# Interface substitutions in a nanobody designed against galactoside O-acetyltransferase

The target was galactoside O-acetyltransferase, an enzyme that transfers acetyl groups from acetyl-CoA to galactosides. The site comprised largely hydrophobic strands and loops, bordered by basic residues.

Target sequence, possibly a single domain: MKIGNNVIINSNCLMMARGGITIEDDAMLAANVQLLSNNHDEYDRQVLLCNKITIKKGVWIGAGATILPGVTVGEYAIVGAGAIVTKDVPDYAVVVGSPARVVKTLDKDKF

Starting nanobody sequence: QVQLQESGGGLVQAGGSLRLSCAASGFTGFVPELGWYRQAPGKEREFVAAIIGFRLINYADSVKGRFTISRDNAKNTVYLQMNSLKPEDTAVYYCAAEEVTETDFYEYWGQGTQVTVSS

Folding the sequences together gives this model.
């Protein structure tokens, strides 16, 4: 597990790091965020499937959100509270819901 | 319901100062941006300054070093301190906010306050 500079991780975050977790600089995780880098195989449930999670620079993850194995959350993206993120999130995107969907792309020139 | 209420506009001499306030209320989600835009007659609305997240502050190049944005979290109020005002700063100034809820993204605008800088 690798954590960059100026990262904020609030209470009750769960880190399942067998697949690897990288959290880059300036990321902020609100309370009760789950980063799940491993899951079970759908056909042989005694097998763990591991895929790295990457939380890129300046990402903001809302309270109670869950990031599934193999997901990269792009730089300065925002994950809404309670979202279930099943696929990569583009840089500067705002995603909400379960499964998470892009509802806005932020203006990168403001960063 | 979200409300943005601006105050503090008026007429001021060039070189003078003015402080705008925006009282913000009614958000149910979190607010990734709170800031100021302006629109001069016959021009498009332009970015002035914003607080992005908890700690990133950004200014338009035309106002850097003269304008300062700040926030009072206890009152949920954002301020724009405008110093060394020029006639080119004459515009309607709008408070603006972004909100991310569990389900969607929203943009909100105040009604605007007139700032007039005389020579």
């Amino acid at each position: 597990m690798k954590i960059g500079n100026n990262v904020i991780i609030n209470s009750n975050c769960l880190m399942m790091a067998r697949g690897g977790i990288t959290i880059e600089d300036d990321a902020m995780l609100a309370a009760n965020v789950q980063l799940l880098s491993n899951n079970h195989d759908e056909y042989d449930r005694q097998v763990l499937l591991c895929n790295k999670i990457t939380i890129k620079k300046g990402v903001w993850i809302g309270a109670g959100a869950t990031i599934l194995p193999g997901v990269t959350v792009g730089e300065y993206a925002i994950v809404g509270a309670g979202a279930i993120v099943t696929k990569d999130v583009p840089d500067y995107a705002v995603v909400v819901g379960s499964p998470a969907r892009v509802v806005k792309t932020l203006d990168k020139d403001k960063f | 319901q979200v409300q943005l209420q601006e105050s503090g506009g008026g007429l001021v001499q060039a070189g003078g100062s003015l402080r705008l306030s925006c009282a913000a209320s009614g958000f149910t989600g979190f607010v990734p941006e709170l800031g100021w835009y302006r629109q001069a007659p016959g021009k498009e609305r332009e970015f002035v300054a914003a607080i992005i997240g908890f700690r990133l502050i950004n200014y338009a190049d035309s106002v850097k070093g003269r304008f300062t944005i700040s926030r009072d979290n206890a009152k949920n109020t954002v301020y724009l301190q405008m110093n060394s005002l020029k006639p080119e700063d004459t515009a309607v100034y709008y408070c603006a906010a972004e909100e991310v809820t569990e389900t969607d993204f929203y943009e909100y605008w105040g009604q605007g306050t007139q700032v007039t800088v005389s020579s």

Numbering is sequential along each chain and follows no antibody scheme. All structures and effects on binding were computed by a predictive model, not measured in a laboratory. Each nanobody mutant was made from, and compared with, the best design so far, termed the incumbent.

## The hydrophobic face and its borders

Mutant 1 combined R to N at position 55 with F to T at position 105. R55 had hydrogen-bonded to the backbone of target N6, and F105 had rested against target V94, V103 and K104. Predicted affinity was lower. No reliable complex emerged, so the loss of either interaction remained a possible cause.

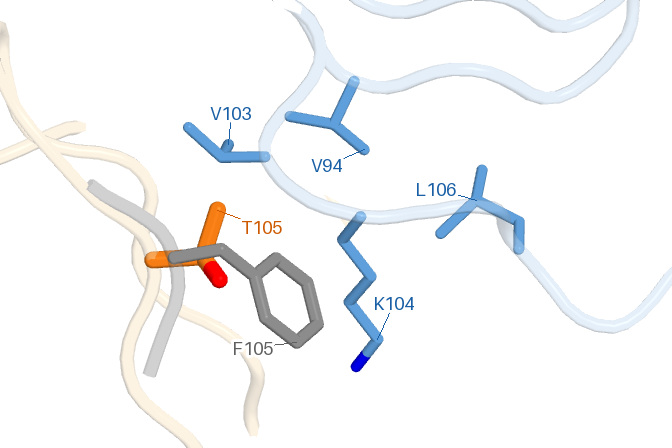
F to T at position 105 beside target V94, V103, K104 and L106, with the old side chain gray, the new one orange and target residues blue. Throughout, dashed lines are the polar contacts of just the one model drawn; the text follows the consensus of the predictions, so the two can differ.

Mutant 2 carried F to H at position 30, E to D at position 33 and T to L at position 103. F30 had contacted target W60 and I78, E33 had formed a salt bridge with target K110, and the T103 backbone had hydrogen-bonded to target R101. The set was predicted to impair binding. Its geometry was uncertain, but a more polar ring or a shorter acid may have fitted poorly.

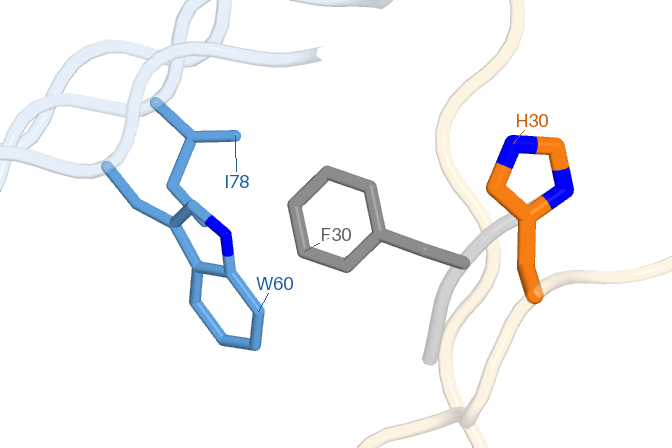
F to H at position 30, overlaid on the earlier design's pose, with target W60 and I78.

In mutant 3, F to G at position 54 removed a ring that had lain against target M28 and W60. This was predicted to be tolerated, and the incumbent stayed. G54 only grazed W60, but binder F30 and R55 gained contacts with target G80 and I8, respectively, perhaps compensating.

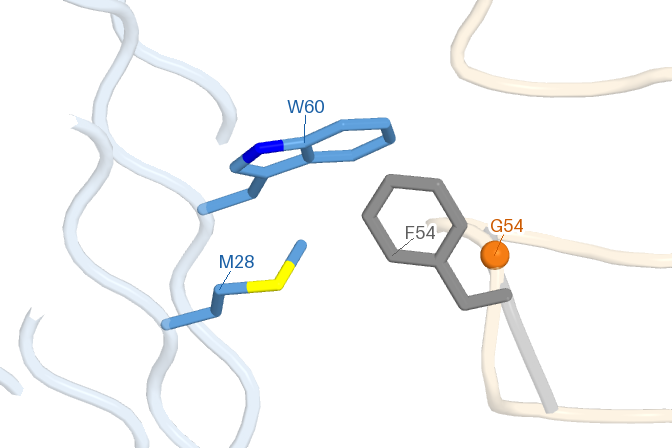
F to G at position 54, with target M28 and W60.

Mutant 4 paired F to N at position 30 with I to T at position 52. F30 had covered target W60 and I78, while I52 had met target K110 and F111. The pair was expected to reduce affinity. The nanobody could not be placed reliably; smaller polar side chains probably suited these greasy surfaces less well.

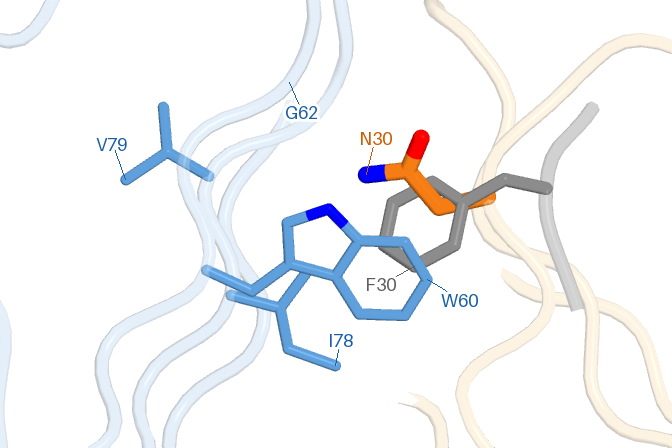
F to N at position 30, with target W60, G62, I78 and V79.

## CDR2 and the target's C-terminus

Mutant 5 introduced L to W at position 56 and N to D at position 58. L56 had touched target F111, and N58 had hydrogen-bonded to the backbone of target K110. Together they were predicted to be damaging. No dependable structure resulted, though tryptophan adds bulk and aspartate lacks asparagine's hydrogen-bond donor.

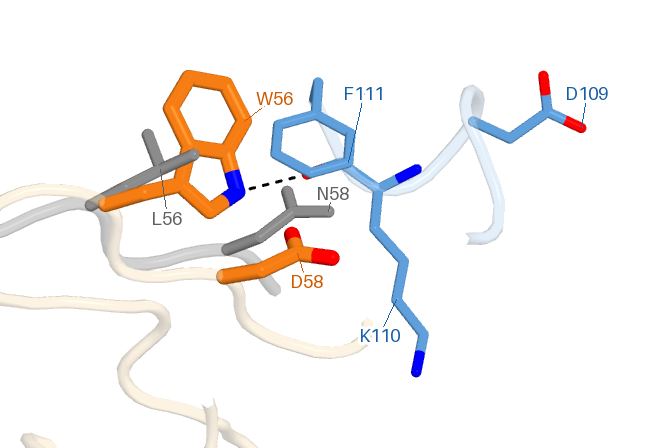
L to W at position 56 and N to D at position 58, with target D109, K110 and F111.

Mutant 6 combined I to L at position 52 with G to L at position 53. I52 had contacted target K110 and F111, whereas G53 had merely brushed target W60. Predicted affinity was higher, and this mutant became the incumbent. L52 stayed against K110, L53 reached target I78 and F111, and binder V100 also met I78. Added hydrophobic burial was a likely reason, although neither substitution was tested alone.

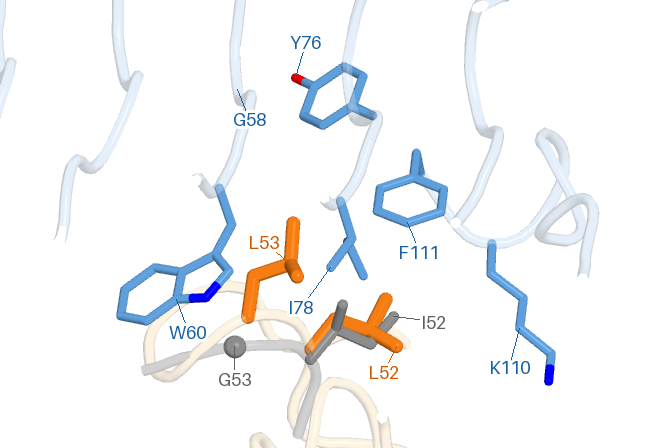
G to L at position 53 and I to L at position 52, with target residues including W60, I78, K110 and F111.

## Loop contacts across the site

Mutant 7 carried F to Y at position 54 and D to L at position 104. F54 had adjoined target M28 and W60, and D104 had skimmed target V96 and V103. The pair was predicted to impair binding severely. Without a trustworthy complex, contacts could not explain why.

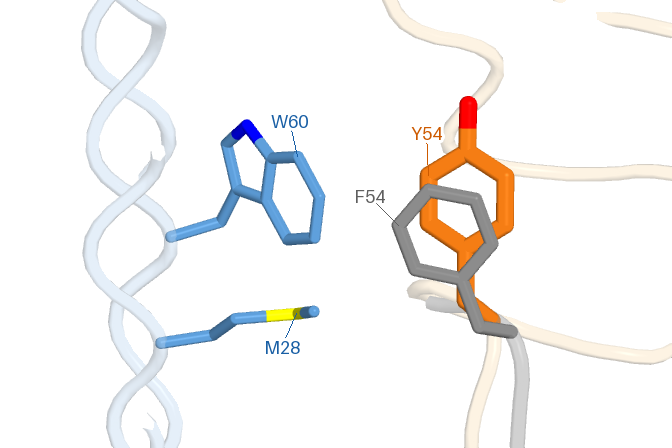
F to Y at position 54, with target M28 and W60.

In mutant 8, F to W at position 105 enlarged the ring lying against target V94 and K104. Predicted affinity was much lower. The binding mode was unresolved, but the indole may have been too large for this spot.

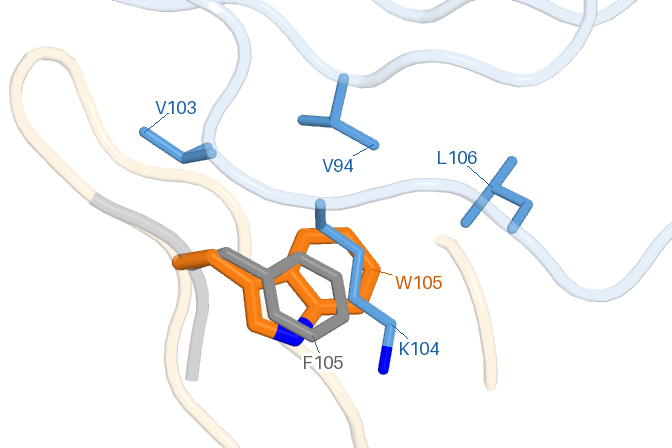
F to W at position 105, with target V94, V103, K104 and L106.

Mutant 9 joined N to D at position 58 with E to D at position 102. N58 had bonded to the backbone of target K110, and E102 had leaned on target A81. The combination was expected to reduce affinity sharply. No credible arrangement was found; a lost donor, a shortened reach or both may have contributed.

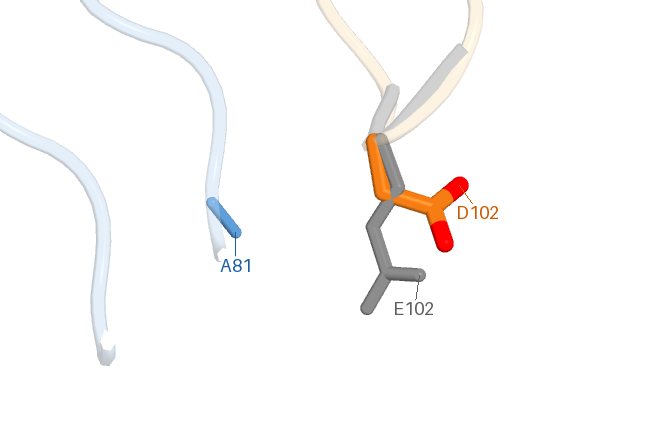
E to D at position 102, with target A81.

Mutant 10 comprised F to Y at position 30, F to I at position 54 and V to W at position 100. On the target, F30 had touched W60 and I78, F54 had touched M28 and W60, and V100 had touched I78 and V94. The set was predicted to be highly damaging. Placement was uncertain, leaving crowding by tryptophan as one conjecture.

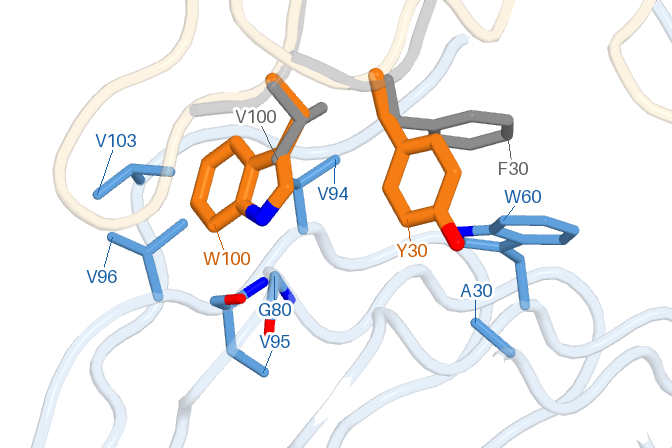
V to W at position 100 and F to Y at position 30, overlaid on the earlier design's pose, with target residues including W60, G80 and V94.

## The flanks near target K110 and R101

Mutant 11 made a single substitution, N to S at position 58, where asparagine had hydrogen-bonded to the backbone of target K110. It was expected to enhance affinity and was carried forward. S58 kept that bond and also nestled against K110, while binder L56 gained contact with target F111. The shorter side chain plausibly allowed a closer approach.

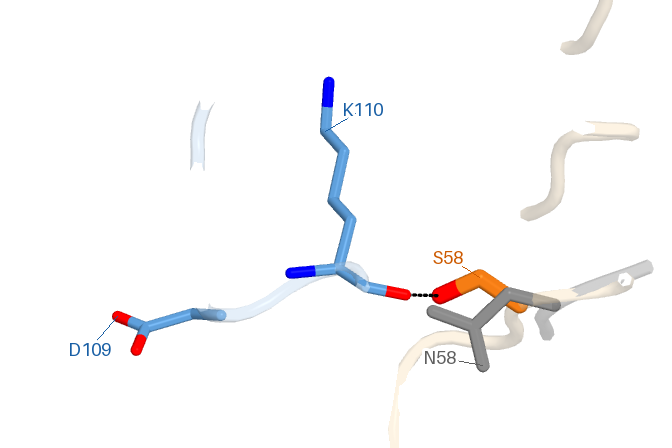
N to S at position 58, with target D109 and K110.

In mutant 12, D to E at position 104 lengthened a residue that had scarcely reached target V96 and V103. Predicted affinity was essentially unchanged, and the substitution was not kept. E104 formed a salt bridge with target R101, whose benefit may have been offset by the cost of shedding water.

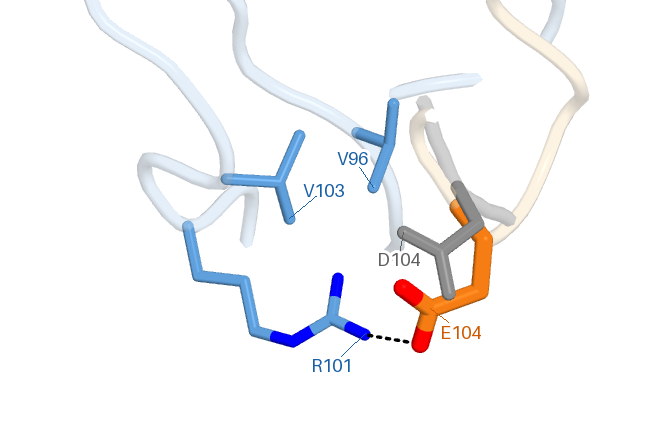
D to E at position 104, with target V96, R101 and V103.

Mutant 13 combined P to S at position 32, F to G at position 54 and L to I at position 56. On the target, P32 had contacted I78, F54 had met W60, and L56 had met Y76 and F111. The set was predicted to be advantageous and became the incumbent. I56 retained both partners, S32 only grazed I78, and G54 made no persistent contact. These contacts did not explain the gain, though the loops may have settled more freely.

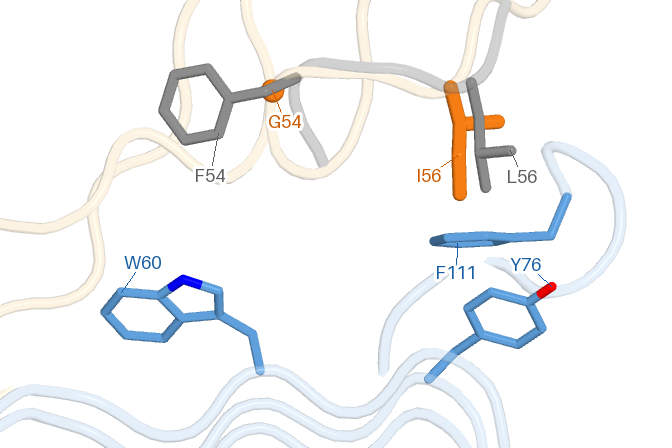
L to I at position 56 and F to G at position 54, with target W60, Y76 and F111.

## The surface around target I78, V94 and K104

Mutant 14 carried F to E at position 105, replacing the ring against target V94, V103 and K104. This was predicted to impair binding. E105 kept contact with K104, and both it and binder E98 formed salt bridges to that lysine, but E105 reached neither valine. Charge pairing apparently could not replace the nonpolar contact.

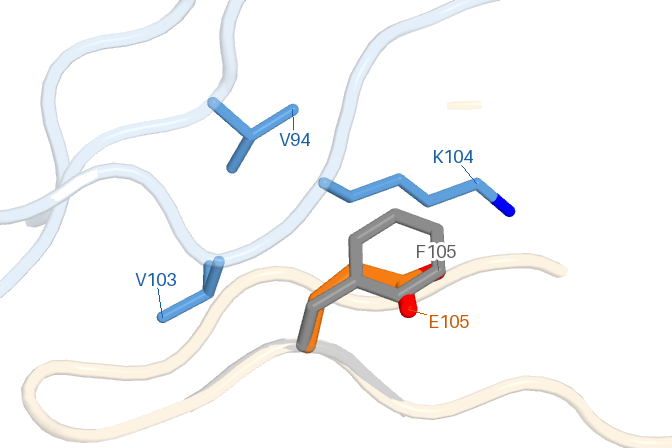
F to E at position 105, with target V94, V103 and K104.

In mutant 15, S to Y at position 32 enlarged a residue in marginal contact with target I78. Predicted affinity was similar, so the incumbent remained. Y32 lay against target I78 and L106, and binder E98 paired with target K104. However, binder V100 lost target I78 and binder F105 lost target V94, suggesting an even trade.

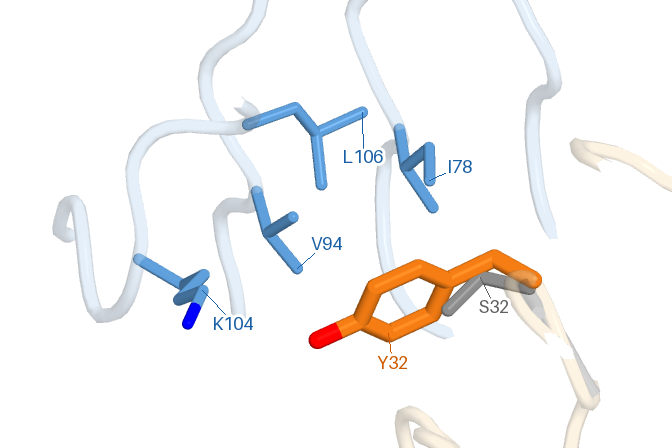
S to Y at position 32, with target I78, V94, K104 and L106.

Mutant 16, D to N at position 104, neutralized a residue at the fringe of target V96, R101 and V103. The substitution was predicted to be tolerated but was not adopted. N104 only brushed V96, implying that the charge had mattered little.

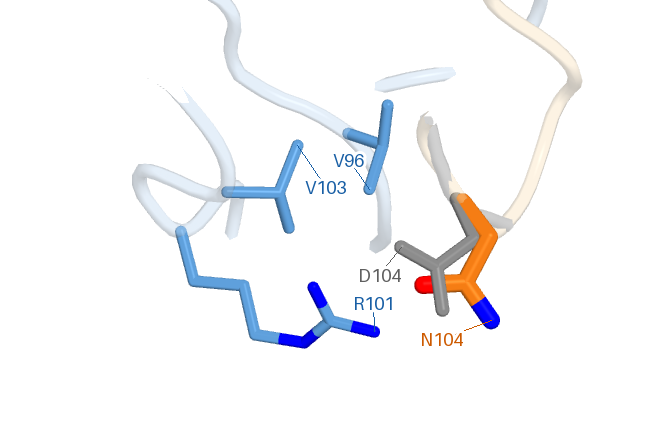
D to N at position 104, with target V96, R101 and V103.

Mutant 17 combined S to A at position 32, D to G at position 104 and Y to L at position 106. S32 had skimmed target I78, D104 had skimmed target V96, R101 and V103, and Y106 had lacked a stable partner. Predicted affinity held level, leaving the incumbent in place. A32 and G104 made only faint contacts and L106 no lasting ones, consistent with peripheral roles.

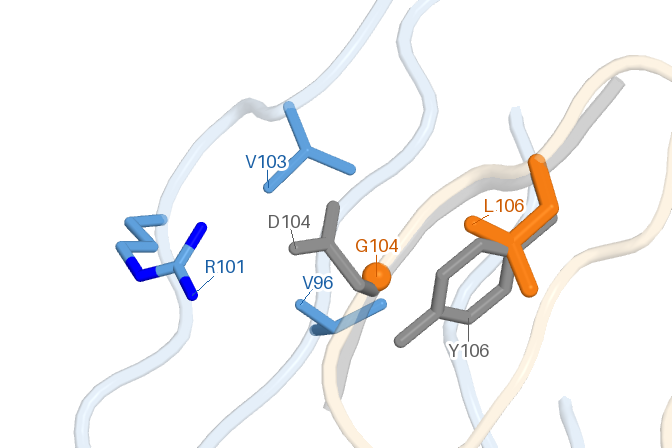
D to G at position 104 and Y to L at position 106, with target V96, R101 and V103.

Mutant 18 introduced S to M at position 32, I to M at position 56 and E to Q at position 107. S32 had grazed target I78, I56 had contacted target Y76 and F111, and E107 had formed a salt bridge with target K104. Predicted affinity was far lower. M56 kept both partners, but Q107 disengaged. M32 met target I78 and V94, which lost contact with binder V100 and F105, respectively. Because mutant 15 had absorbed similar losses while gaining a salt bridge, the missing bridge was a plausible contributor.

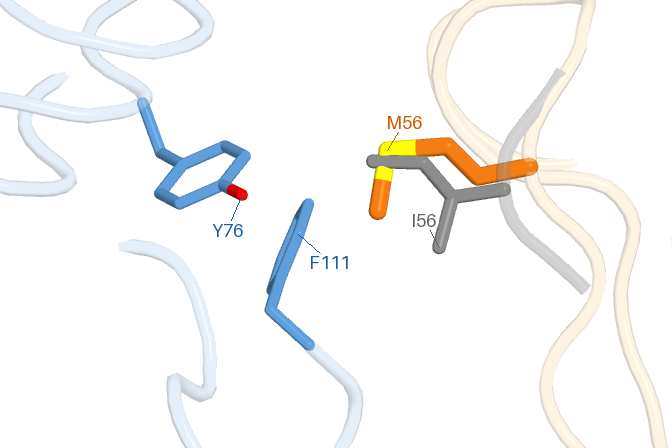
I to M at position 56, with target Y76 and F111.

Mutant 19 carried F to Y at position 30, S to V at position 58 and T to V at position 103. F30 had covered target W60 and I78, S58 had touched target K110 and bonded to its backbone, and the T103 backbone had bonded to target R101. The set was predicted to be strongly damaging. Y30 and binder V103 preserved their predecessors' contacts, whereas V58 lost the hydrogen bond and hardly reached K110. That loss was a likely factor, although the other substitutions could not be excluded.

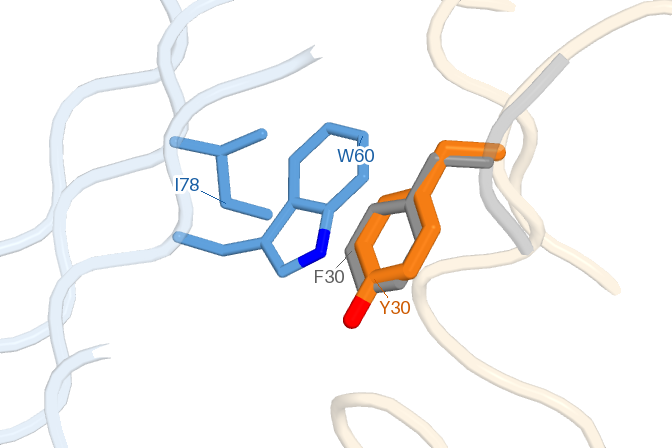
F to Y at position 30, with target W60 and I78.

## The interface as a whole

Mutant 13 was the best design overall, with a confidently modelled interface and much higher predicted affinity than the start. Its substituted residues were S32, L52, L53, G54, I56 and S58.

Final nanobody sequence: QVQLQESGGGLVQAGGSLRLSCAASGFTGFVSELGWYRQAPGKEREFVAAILLGRIISYADSVKGRFTISRDNAKNTVYLQMNSLKPEDTAVYYCAAEEVTETDFYEYWGQGTQVTVSS

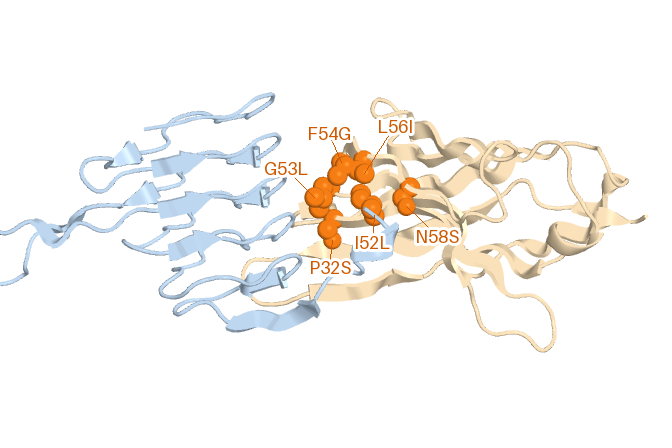
The final complex, with the target pale blue, the nanobody pale orange and side chains differing from the start as orange spheres.

The predictions favored closely fitting hydrophobic side chains across the site. Binder F30 covered target W60 and I78, V100 spanned target I78 and V94, and F105 lay over target V94, V103 and K104. In CDR2, aliphatic residues at positions 52, 53 and 56 gathered around target F111.

Polar contacts framed this core. Target K110 received a salt bridge from binder E33, a hydrogen bond from Y37, packing from F47 and a bond to its backbone from the small, polar S58. Binder E107 paired with target K104, the T103 backbone bonded to target R101, and R55 bonded to the backbone of target D26.

Binder positions 32 and 104 accepted several residue types, and position 54 needed no side chain. The predictions disfavored enlarging or charging F105. Less certainly, because these substitutions came in combinations, they also disfavored more polar residues at position 30, aspartate or valine at 58, bulk at 100 and loss of the acid at 107.